Designing an antibody Fv against a Microvirga DUF6894 protein

An arginine stands on a strand of the target, a DUF6894 domain-containing protein from Microvirga, bringing a positive charge to a site otherwise made of glutamates and uncharged residues. The binder is an antibody Fv with a heavy chain (HC) and a light chain (LC). All structures and outcomes here are predictions from a structural model, plausible but untested by experiment.

The target sequence is: MPRYVFNASSGICFAQEFEIHHFANLETACHEAHRVAKRFRAYLPRNLRQETLMVEIVEEAGQESAILRLEAPF

The starting binder is: VH: EVKLVESGGGLVKPGGSLKLSCAASGFTLSVYLMSWVRQTADKRLEWVASIDFQSIISYSGSVKGRFTISRDIARNILYLQMSSLRSEDTAMYYCARHAGPSRGIGHWGQGTLVTVSS VL: DVVVTQTPLSLPVSLGDQASISCRSSEVIPENNMLRSLEWYLQKPGQSPKLLIYKISNRHPGVPDRFSGSGSGTDFTLKISRVEAEDLGVYYCFDNDETSRKFGGGTKLEIK

Co-folded model of the target and the binder:
């Protein structure tokens, strides 16, 4: 299965290669992004935990990518 | 194999309307950043509109309010609805798939020609 | 409004020459950003444009290493170390930002 690298950003805080997962395709990898965002929020300072996050999902071999904008849950 | 096939171009009078289609195959259109890019006779390229997989849409200032980008996810088709057409909209219109939002346009169709003339 | 300027408009060369094409954006382009990329494209006669370089200096898969991109801030350069016949055509730079996407006016690479 192809490897997908998940990069995360809160605008101020970055994590490149925050998580790496295996999926059949990019569409399936995009479904994981909400869980990745939740895990990234746990690493943020409290004052940044409610910001909209960006999660970039990169297929490692082909370097094709998507970016999701993920708002904080209530 | 990734393929993008544009259609729906033709001759139209100023003020008229036209709907372009881009049939995509070899990939799921809805998970990629997709754009329309046009090329005028003087070979200048102009980005027209984009739609991402969260359905966030952006338009160039030259077409905002006149053009609508949309897609049919079930049929894997990207659209450009053009209204209030002007002579300066005359161009070859390309369907474009980005490799990613900041990774360039990796795939282009062959284009469909739109001519706006009296 | 982002403005992207390319120079020169035409670049005559002999095969085997080094070629250099300049691009300037009216806004600073950061080197590493999820949503913004300075890109270079080649359009050969009768073809659609093809991606060469993204994020200033990264070659798209399959692009020969005689193509290199460089620059920072507002000023960027594409270099071709040894021009080959298949390199002839029109080169475009592109300031690809989520909210504004602007091509340069093009540079025609042609034989002297």
């Amino acid at each position: 299965m192809p490897r997908y690298v998940f990069n995360a950003s809160s605008g101020i805080c970055f994590a490149q290669e925050f998580e790496i997962h295996h999926f059949a395709n990019l569409e399936t990898a995009c479904h994981e992004a909400h869980r990745v965002a939740k895990r990234f929020r746990a690493y943020l300072p409290r004052n940044l935990r409610q910001e909209t996050l960006m999660v970039e999902i990169v297929e490692e071999a082909g370097q094709e990518s998507a970016i999701l904008r993920l708002e904080a849950p209530f | 194999e990734v393929k993008l096939v544009e259609s729906g171009g033709g001759l139209v009078k100023p003020g008229g309307s036209l709907k372009l289609s881009c049939a995509a195959s070899g990939f799921t259109l809805s998970v990629y950043l997709m754009s329309w890019v046009r090329q005028t006779a003087d070979k200048r390229l102009e980005w027209v509109a984009s739609i991402d997989f969260q359905s966030i849409i952006s338009y160039s200032g030259s077409v905002k309010g006149r053009f609508t980008i949309s897609r049919d996810i079930a049929r894997n088709i990207l659209y450009l609805q053009m209204s209030s057409l002007r002579s300066e909209d005359t161009a070859m219109y390309y369907c474009a798939r980005h490799a990613g939002p900041s990774r360039g346009i990796g795939h282009w169709g062959q284009g469909t020609l739109v001519t706006v003339s009296s | 409004d982002v403005v992207v300027t390319q120079t020169p408009l035409s670049l005559p060369v002999s095969l085997g020459d080094q070629a250099s094409i300049s691009c300037r954006s009216s806004e600073v382009i950061p080197e590493n950003n999820m949503l913004r990329s300075l890109e270079w494209y080649l359009q050969k006669p009768g073809q659609s444009p093809k991606l060469l370089i993204y994020k200033i200096s990264n070659r798209h898969p399959g692009v020969p290493d005689r193509f290199s991109g460089s620059g920072s801030g507002t000023d960027f350069t594409l270099k071709i170390s040894r021009v080959e016949a298949e390199d002839l055509g029109v080169y475009y730079c592109f300031d690809n930002d989520e909210t504004s996407r602007k091509f340069g006016g093009g540079t025609k690479l042609e034989i002297k």

Numbering runs sequentially along each chain rather than by an antibody scheme. Binder residues carry HC or LC, and residues without a prefix belong to the target. At the start, that arginine, Arg69, forms salt bridges with HC Asp52 and LC Glu98. CDR-H1 rests on the helical residues Leu26 and Glu27, while CDR-H3 and CDR-L1 lie against the strands. Each variant is built on and compared with the best design so far, the incumbent.

Before I put HC V31N + HC Y32S on the order sheet, tell me: is the pair predicted to hurt binding? Yes, modelled binding suffers. HC Val31 lies against Leu26 and Glu27, and HC Tyr32 touches Leu26 and hydrogen-bonds to Glu64. With small polar side chains in their place, the model cannot position the binder reliably. Lost nonpolar cover for Leu26 is a likely cause, though the replacements cannot be judged separately.

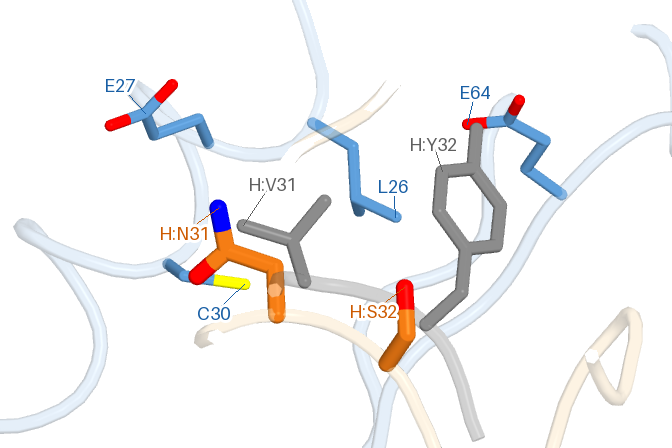
HC V31N + HC Y32S, with old side chains in gray, new ones in orange, and target Leu26, Glu27, Cys30 and Glu64 in blue. In every panel, a dashed line is a polar contact in that particular model; only those that persist from model to model count as bonds in the text.

Does HC Y32P + LC L35P make this a better binder? No, it is predicted to be a far worse one. The HC Tyr32 ring goes, as does the packing of LC Leu35 against Met54 and Ile67, and no dependable complex emerges. Proline also restricts the backbone, so either loop may be distorted.

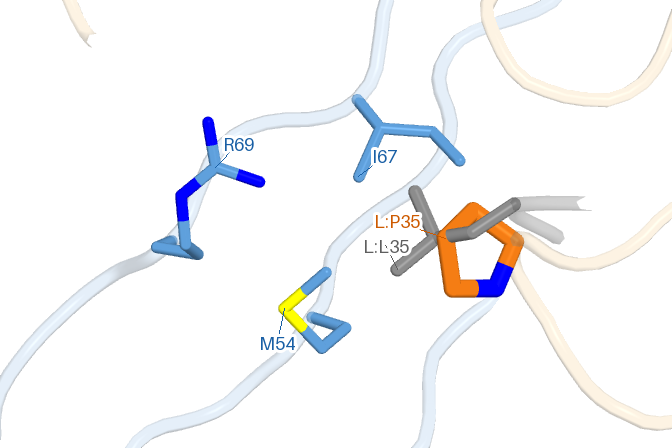
LC L35P with target Met54, Ile67 and Arg69.

Consider HC T28Q + HC P101T. Does it raise, lower, or preserve predicted binding? It lowers it sharply. HC Thr28 only grazes Glu27, whereas HC Pro101 in CDR-H3 sits against Ala66 and Ile67. Losing the proline's packing and rigidity looks the likelier cause, but the variant's placement is uncertain and neither replacement is tested alone.

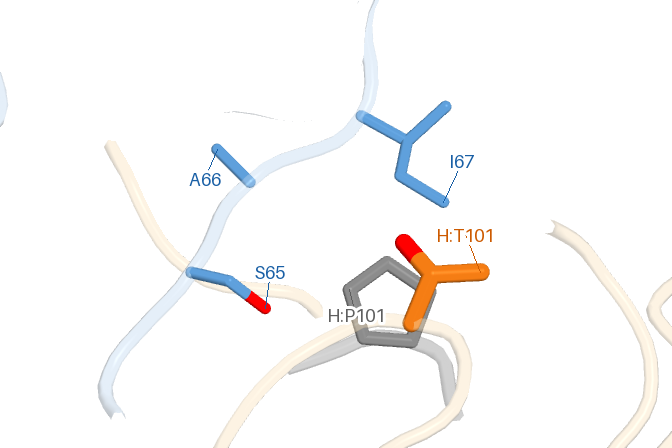
HC P101T with target Ser65, Ala66 and Ile67.

Before I order LC L35Y, should I expect it to hurt binding? Yes, predicted binding drops. The leucine in CDR-L1 meets the nonpolar side chains of Met54 and Ile67, and with tyrosine the model settles on no clear arrangement. A bulky ring with a polar tip probably fits this patch less well.

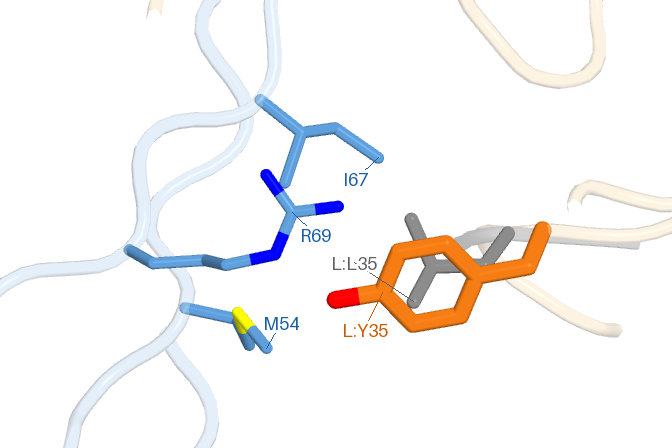
LC L35Y with target Met54, Ile67 and Arg69.

Does HC V31K improve the binder? No, the prediction is a worse one. Lysine might seem a natural partner for Glu27, but it replaces valine's compact contact with Leu26 and Glu27, and the docking becomes uncertain. Close nonpolar fit appears to count for more here than an opposite charge.

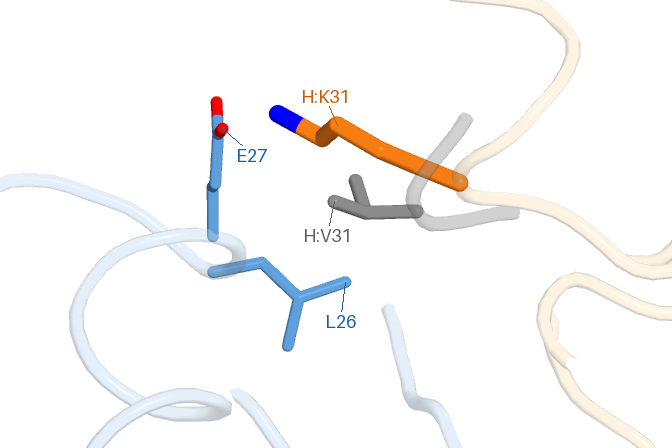
HC V31K with target Leu26 and Glu27.

Consider LC E98N. Does modelled binding rise, fall, or hold? It falls. The glutamate in CDR-L3 makes a salt bridge with Arg69, which neutral asparagine cannot supply. The variant has no trustworthy bound structure, but the missing charge is a reasonable explanation.

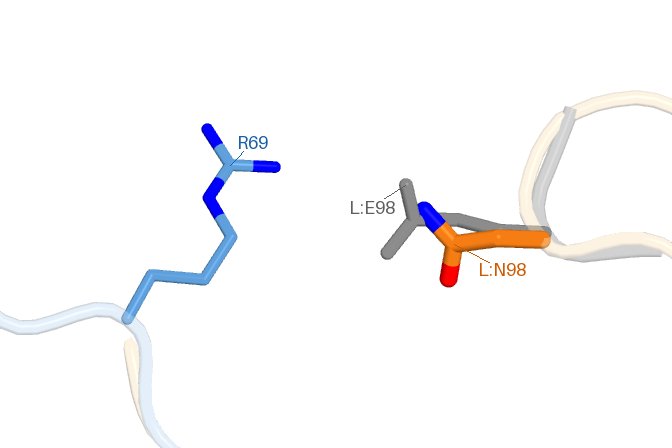
LC E98N with target Arg69.

Before HC I56F + HC A99I goes on the order sheet, is it expected to hurt binding? No, it actually helps in the model, and this variant becomes the incumbent. HC Ile99 keeps alanine's backbone hydrogen bond to the Ser65 backbone and adds packing against Glu64. HC Phe56 loses the steady contact that isoleucine makes with Arg69. Elsewhere, LC Met34 gains Phe14, while HC Arg97 gives up its salt bridge to Glu64 and HC Arg103 its hydrogen bonds to Gln63 and Ser65. The new packing may outweigh those losses, but the credit belongs to the pair.

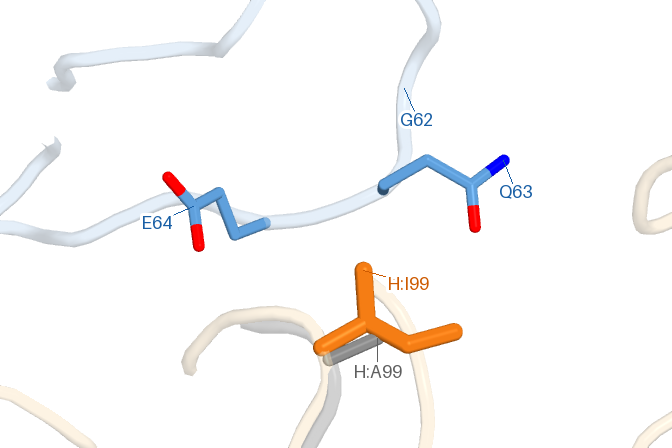
HC A99I with target Gly62, Gln63 and Glu64.

Does HC F53W make this a better binder? No, it is computed to be a worse one. In the incumbent, this CDR-H2 phenylalanine leans on Cys30 and Leu68, and tryptophan touches the same residues. The contacts do not explain the drop, though the larger ring may be harder to accommodate between helix and strand.

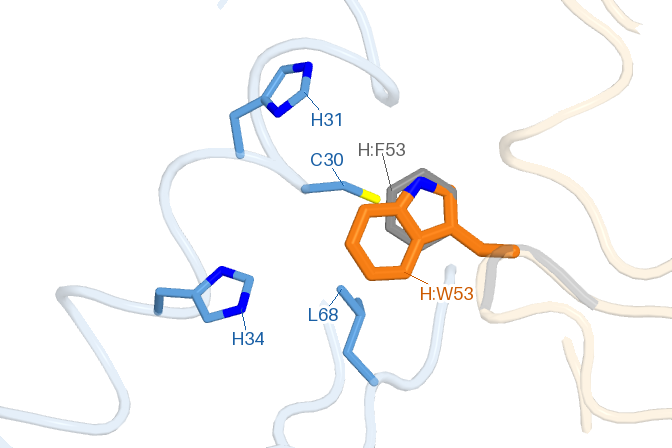
HC F53W with target Cys30, His31, His34 and Leu68.

Consider HC T28Y. Does it raise, lower, or preserve predicted binding? It lowers it. In the current incumbent, HC Thr28 hydrogen-bonds to Glu27, whereas tyrosine merely brushes that residue. Its hydroxyl probably sits too far out to keep the bond, and a new contact between LC Met34 and Ile67 does not make up the difference.

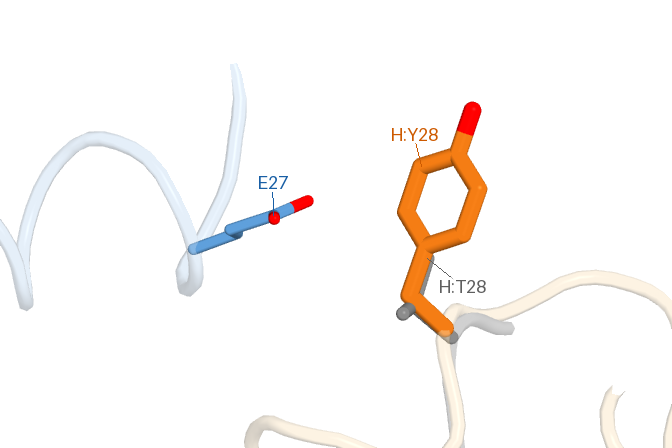
HC T28Y with target Glu27.

Before I order HC Q54E, tell me: does it hurt? Yes, predicted binding suffers badly. HC Gln54 lies against Leu68 and Arg69 and hydrogen-bonds to the Arg69 backbone, but with glutamate the model finds no convincing complex. Glutamine's amide can donate a hydrogen bond and a carboxylate cannot, which may matter more than attraction to the nearby arginine.

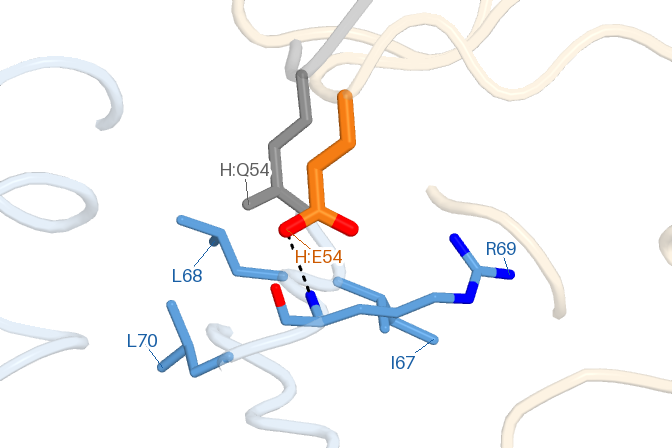
HC Q54E with target Ile67, Leu68, Arg69 and Leu70.

Does HC R103V give a better binder? No, the model expects a worse one. The CDR-H3 arginine forms a salt bridge with Glu56 and rests on Val58, while valine only skims Ser65. A short, uncharged side chain seems unable to engage this part of the target.

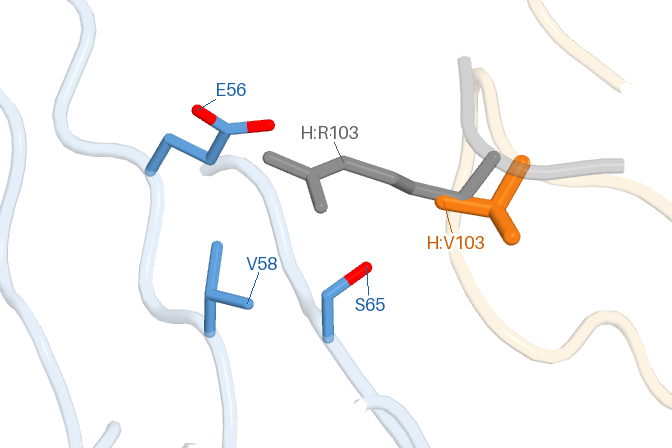
HC R103V with target Glu56, Val58 and Ser65.

Consider HC V31S. Is computed binding stronger, weaker, or unchanged? It is weaker. Valine's packing against Leu26 and Glu27 gives way to another poorly defined complex. Serine, like lysine and asparagine, is more polar than valine, which suggests that the helix favors a compact nonpolar partner here.

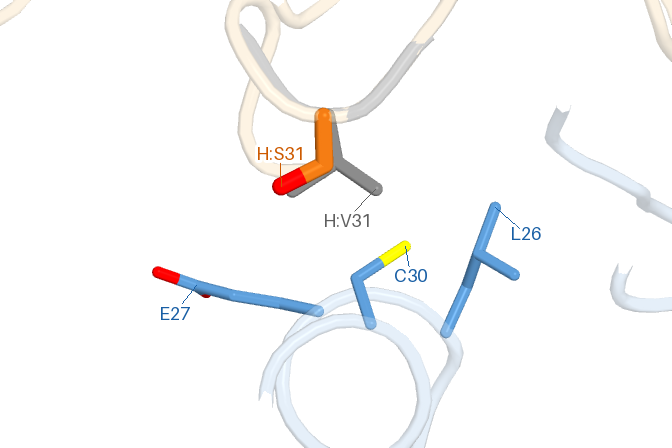
HC V31S with target Leu26, Glu27 and Cys30.

Before I add HC S30K to the order, is it likely to hurt binding? No, it is predicted to help, and it joins the incumbent. Neither serine nor lysine holds a steady contact with the target at this stage, so the contacts leave the gain unexplained. Longer-range attraction to the acidic surface is one possibility.

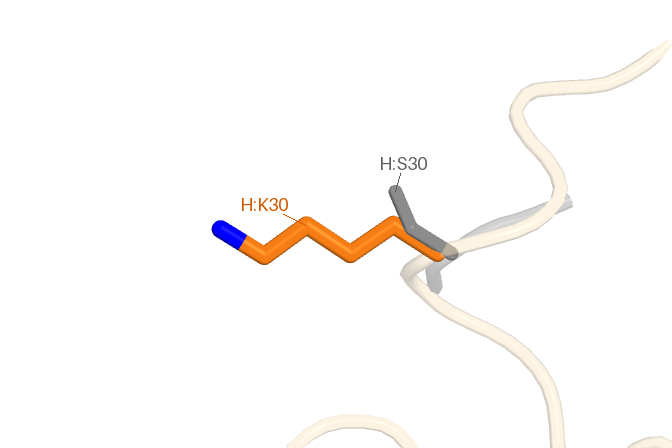
HC S30K, with no target residue close enough to be drawn.

Does HC R103K make this a better binder? No, it is predicted to be about the same, so the incumbent keeps arginine. Lysine gives up the Glu56 salt bridge and the packing against Val58 and Ser65, but hydrogen-bonds to Gln63. HC Arg97 regains its salt bridge to Glu64, and LC Met34 loses a contact with Ala8. Taken with the valine result, this suggests that a long, positive side chain matters more than any particular partner.

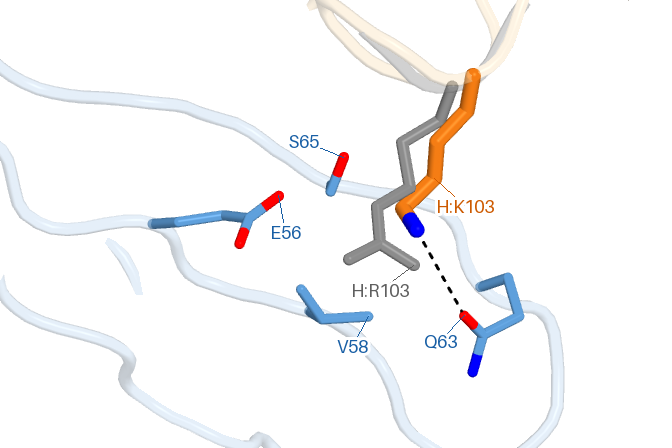
HC R103K with target Glu56, Val58, Gln63 and Ser65.

Consider HC F53L. Does it raise, lower, or preserve predicted binding? It raises it greatly, making this the new incumbent. Leucine keeps phenylalanine's contact with Leu68 but leaves Cys30, which HC Val31 now touches, and HC Lys30 gains a salt bridge to Glu27. The salt bridge from HC Asp52 to Arg69 disappears, as does the contact of LC Met34 with Ala8. A smaller side chain may let CDR-H1 settle closer to the helix, which would also fit the poorer result with tryptophan.

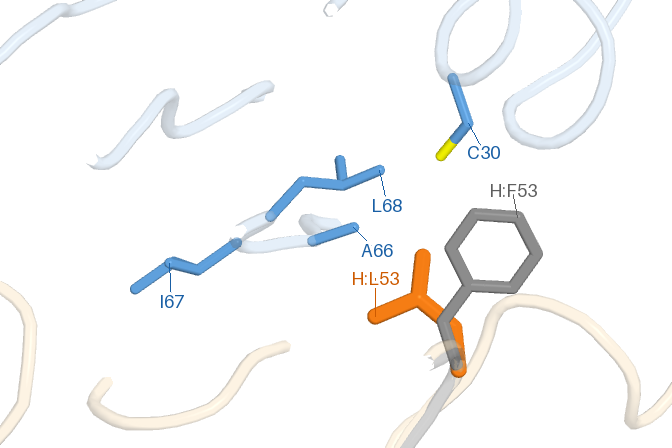
HC F53L with target Cys30, Ala66, Ile67 and Leu68.

Before I put HC I99L on the order sheet, tell me: does it hurt? Yes, modelled binding suffers. The backbone hydrogen bond to Ser65 survives, but the packing against Glu64 is lost. HC Arg103 shifts from Glu56 and Val58 to Gln63, while HC Arg97 pairs with Glu64 and LC Met34 reaches Ile67. Since leucine and isoleucine are the same size, branching close to the backbone is probably what suits this spot.

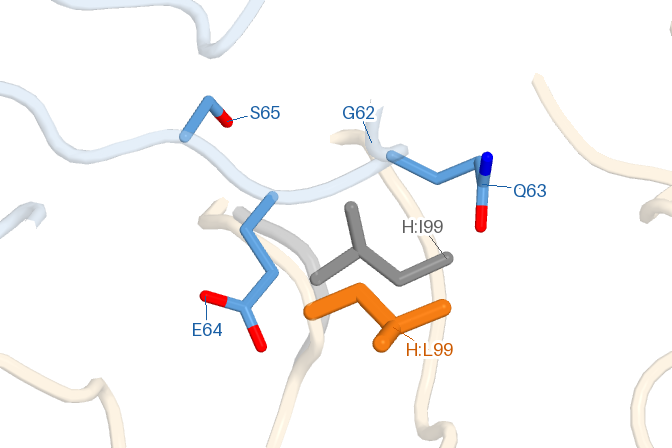
HC I99L with target Gly62, Gln63, Glu64 and Ser65.

Does HC F56Y improve the binder? No, its predicted binding is essentially no different, and phenylalanine stays. Tyrosine rests against Arg69, which phenylalanine hardly reaches, yet the added contact brings no clear benefit.

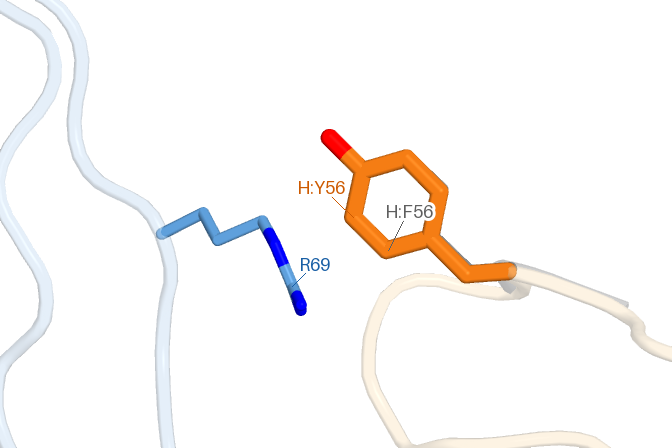
HC F56Y with target Arg69.

The best design overall carries HC S30K + HC F53L + HC I56F + HC A99I, with the light chain unchanged. It is predicted to bind far better than the start, and its interface is modelled with confidence.

Its sequence is: VH: EVKLVESGGGLVKPGGSLKLSCAASGFTLKVYLMSWVRQTADKRLEWVASIDLQSFISYSGSVKGRFTISRDIARNILYLQMSSLRSEDTAMYYCARHIGPSRGIGHWGQGTLVTVSS VL: DVVVTQTPLSLPVSLGDQASISCRSSEVIPENNMLRSLEWYLQKPGQSPKLLIYKISNRHPGVPDRFSGSGSGTDFTLKISRVEAEDLGVYYCFDNDETSRKFGGGTKLEIK

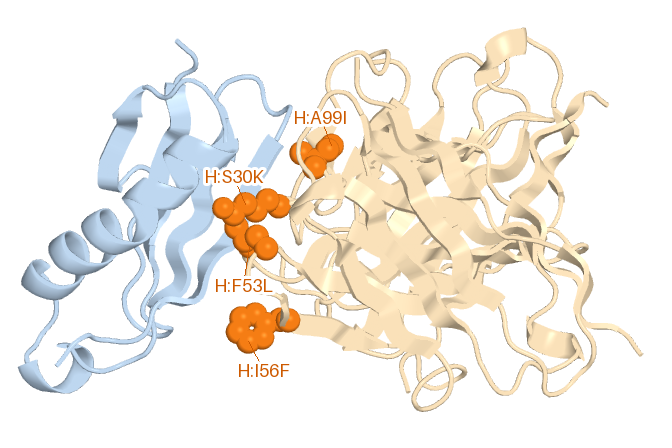
The whole final complex, with the target in pale blue, the binder in pale orange, and side chains that differ from the start as orange spheres.

What, then, does this target want? At the helix, the predictions favor compact, nonpolar HC Val31 against Leu26, Glu27 and Cys30, positive HC Lys30 beside Glu27, and threonine over tyrosine at HC position 28. Along the strands, they favor leucine over an aromatic ring at HC position 53 for Leu68, the amide of HC Gln54 for the Arg69 backbone, and acidic LC Glu98 for the Arg69 side chain. They also favor beta-branched HC Ile99 against Glu64, aliphatic LC Leu35 against Met54, and a long, positive side chain at HC position 103. HC Tyr32, HC Pro101 and LC Met34 complete the modelled interface, though none is tested alone, and HC position 56 accepts phenylalanine or tyrosine.

The predictions argue against polar side chains at HC position 31, bulky rings where leucine fits, and, more tentatively, new prolines in the contacting loops. They also discourage giving up good packing or a hydrogen bond to the backbone merely to place a charge near its opposite.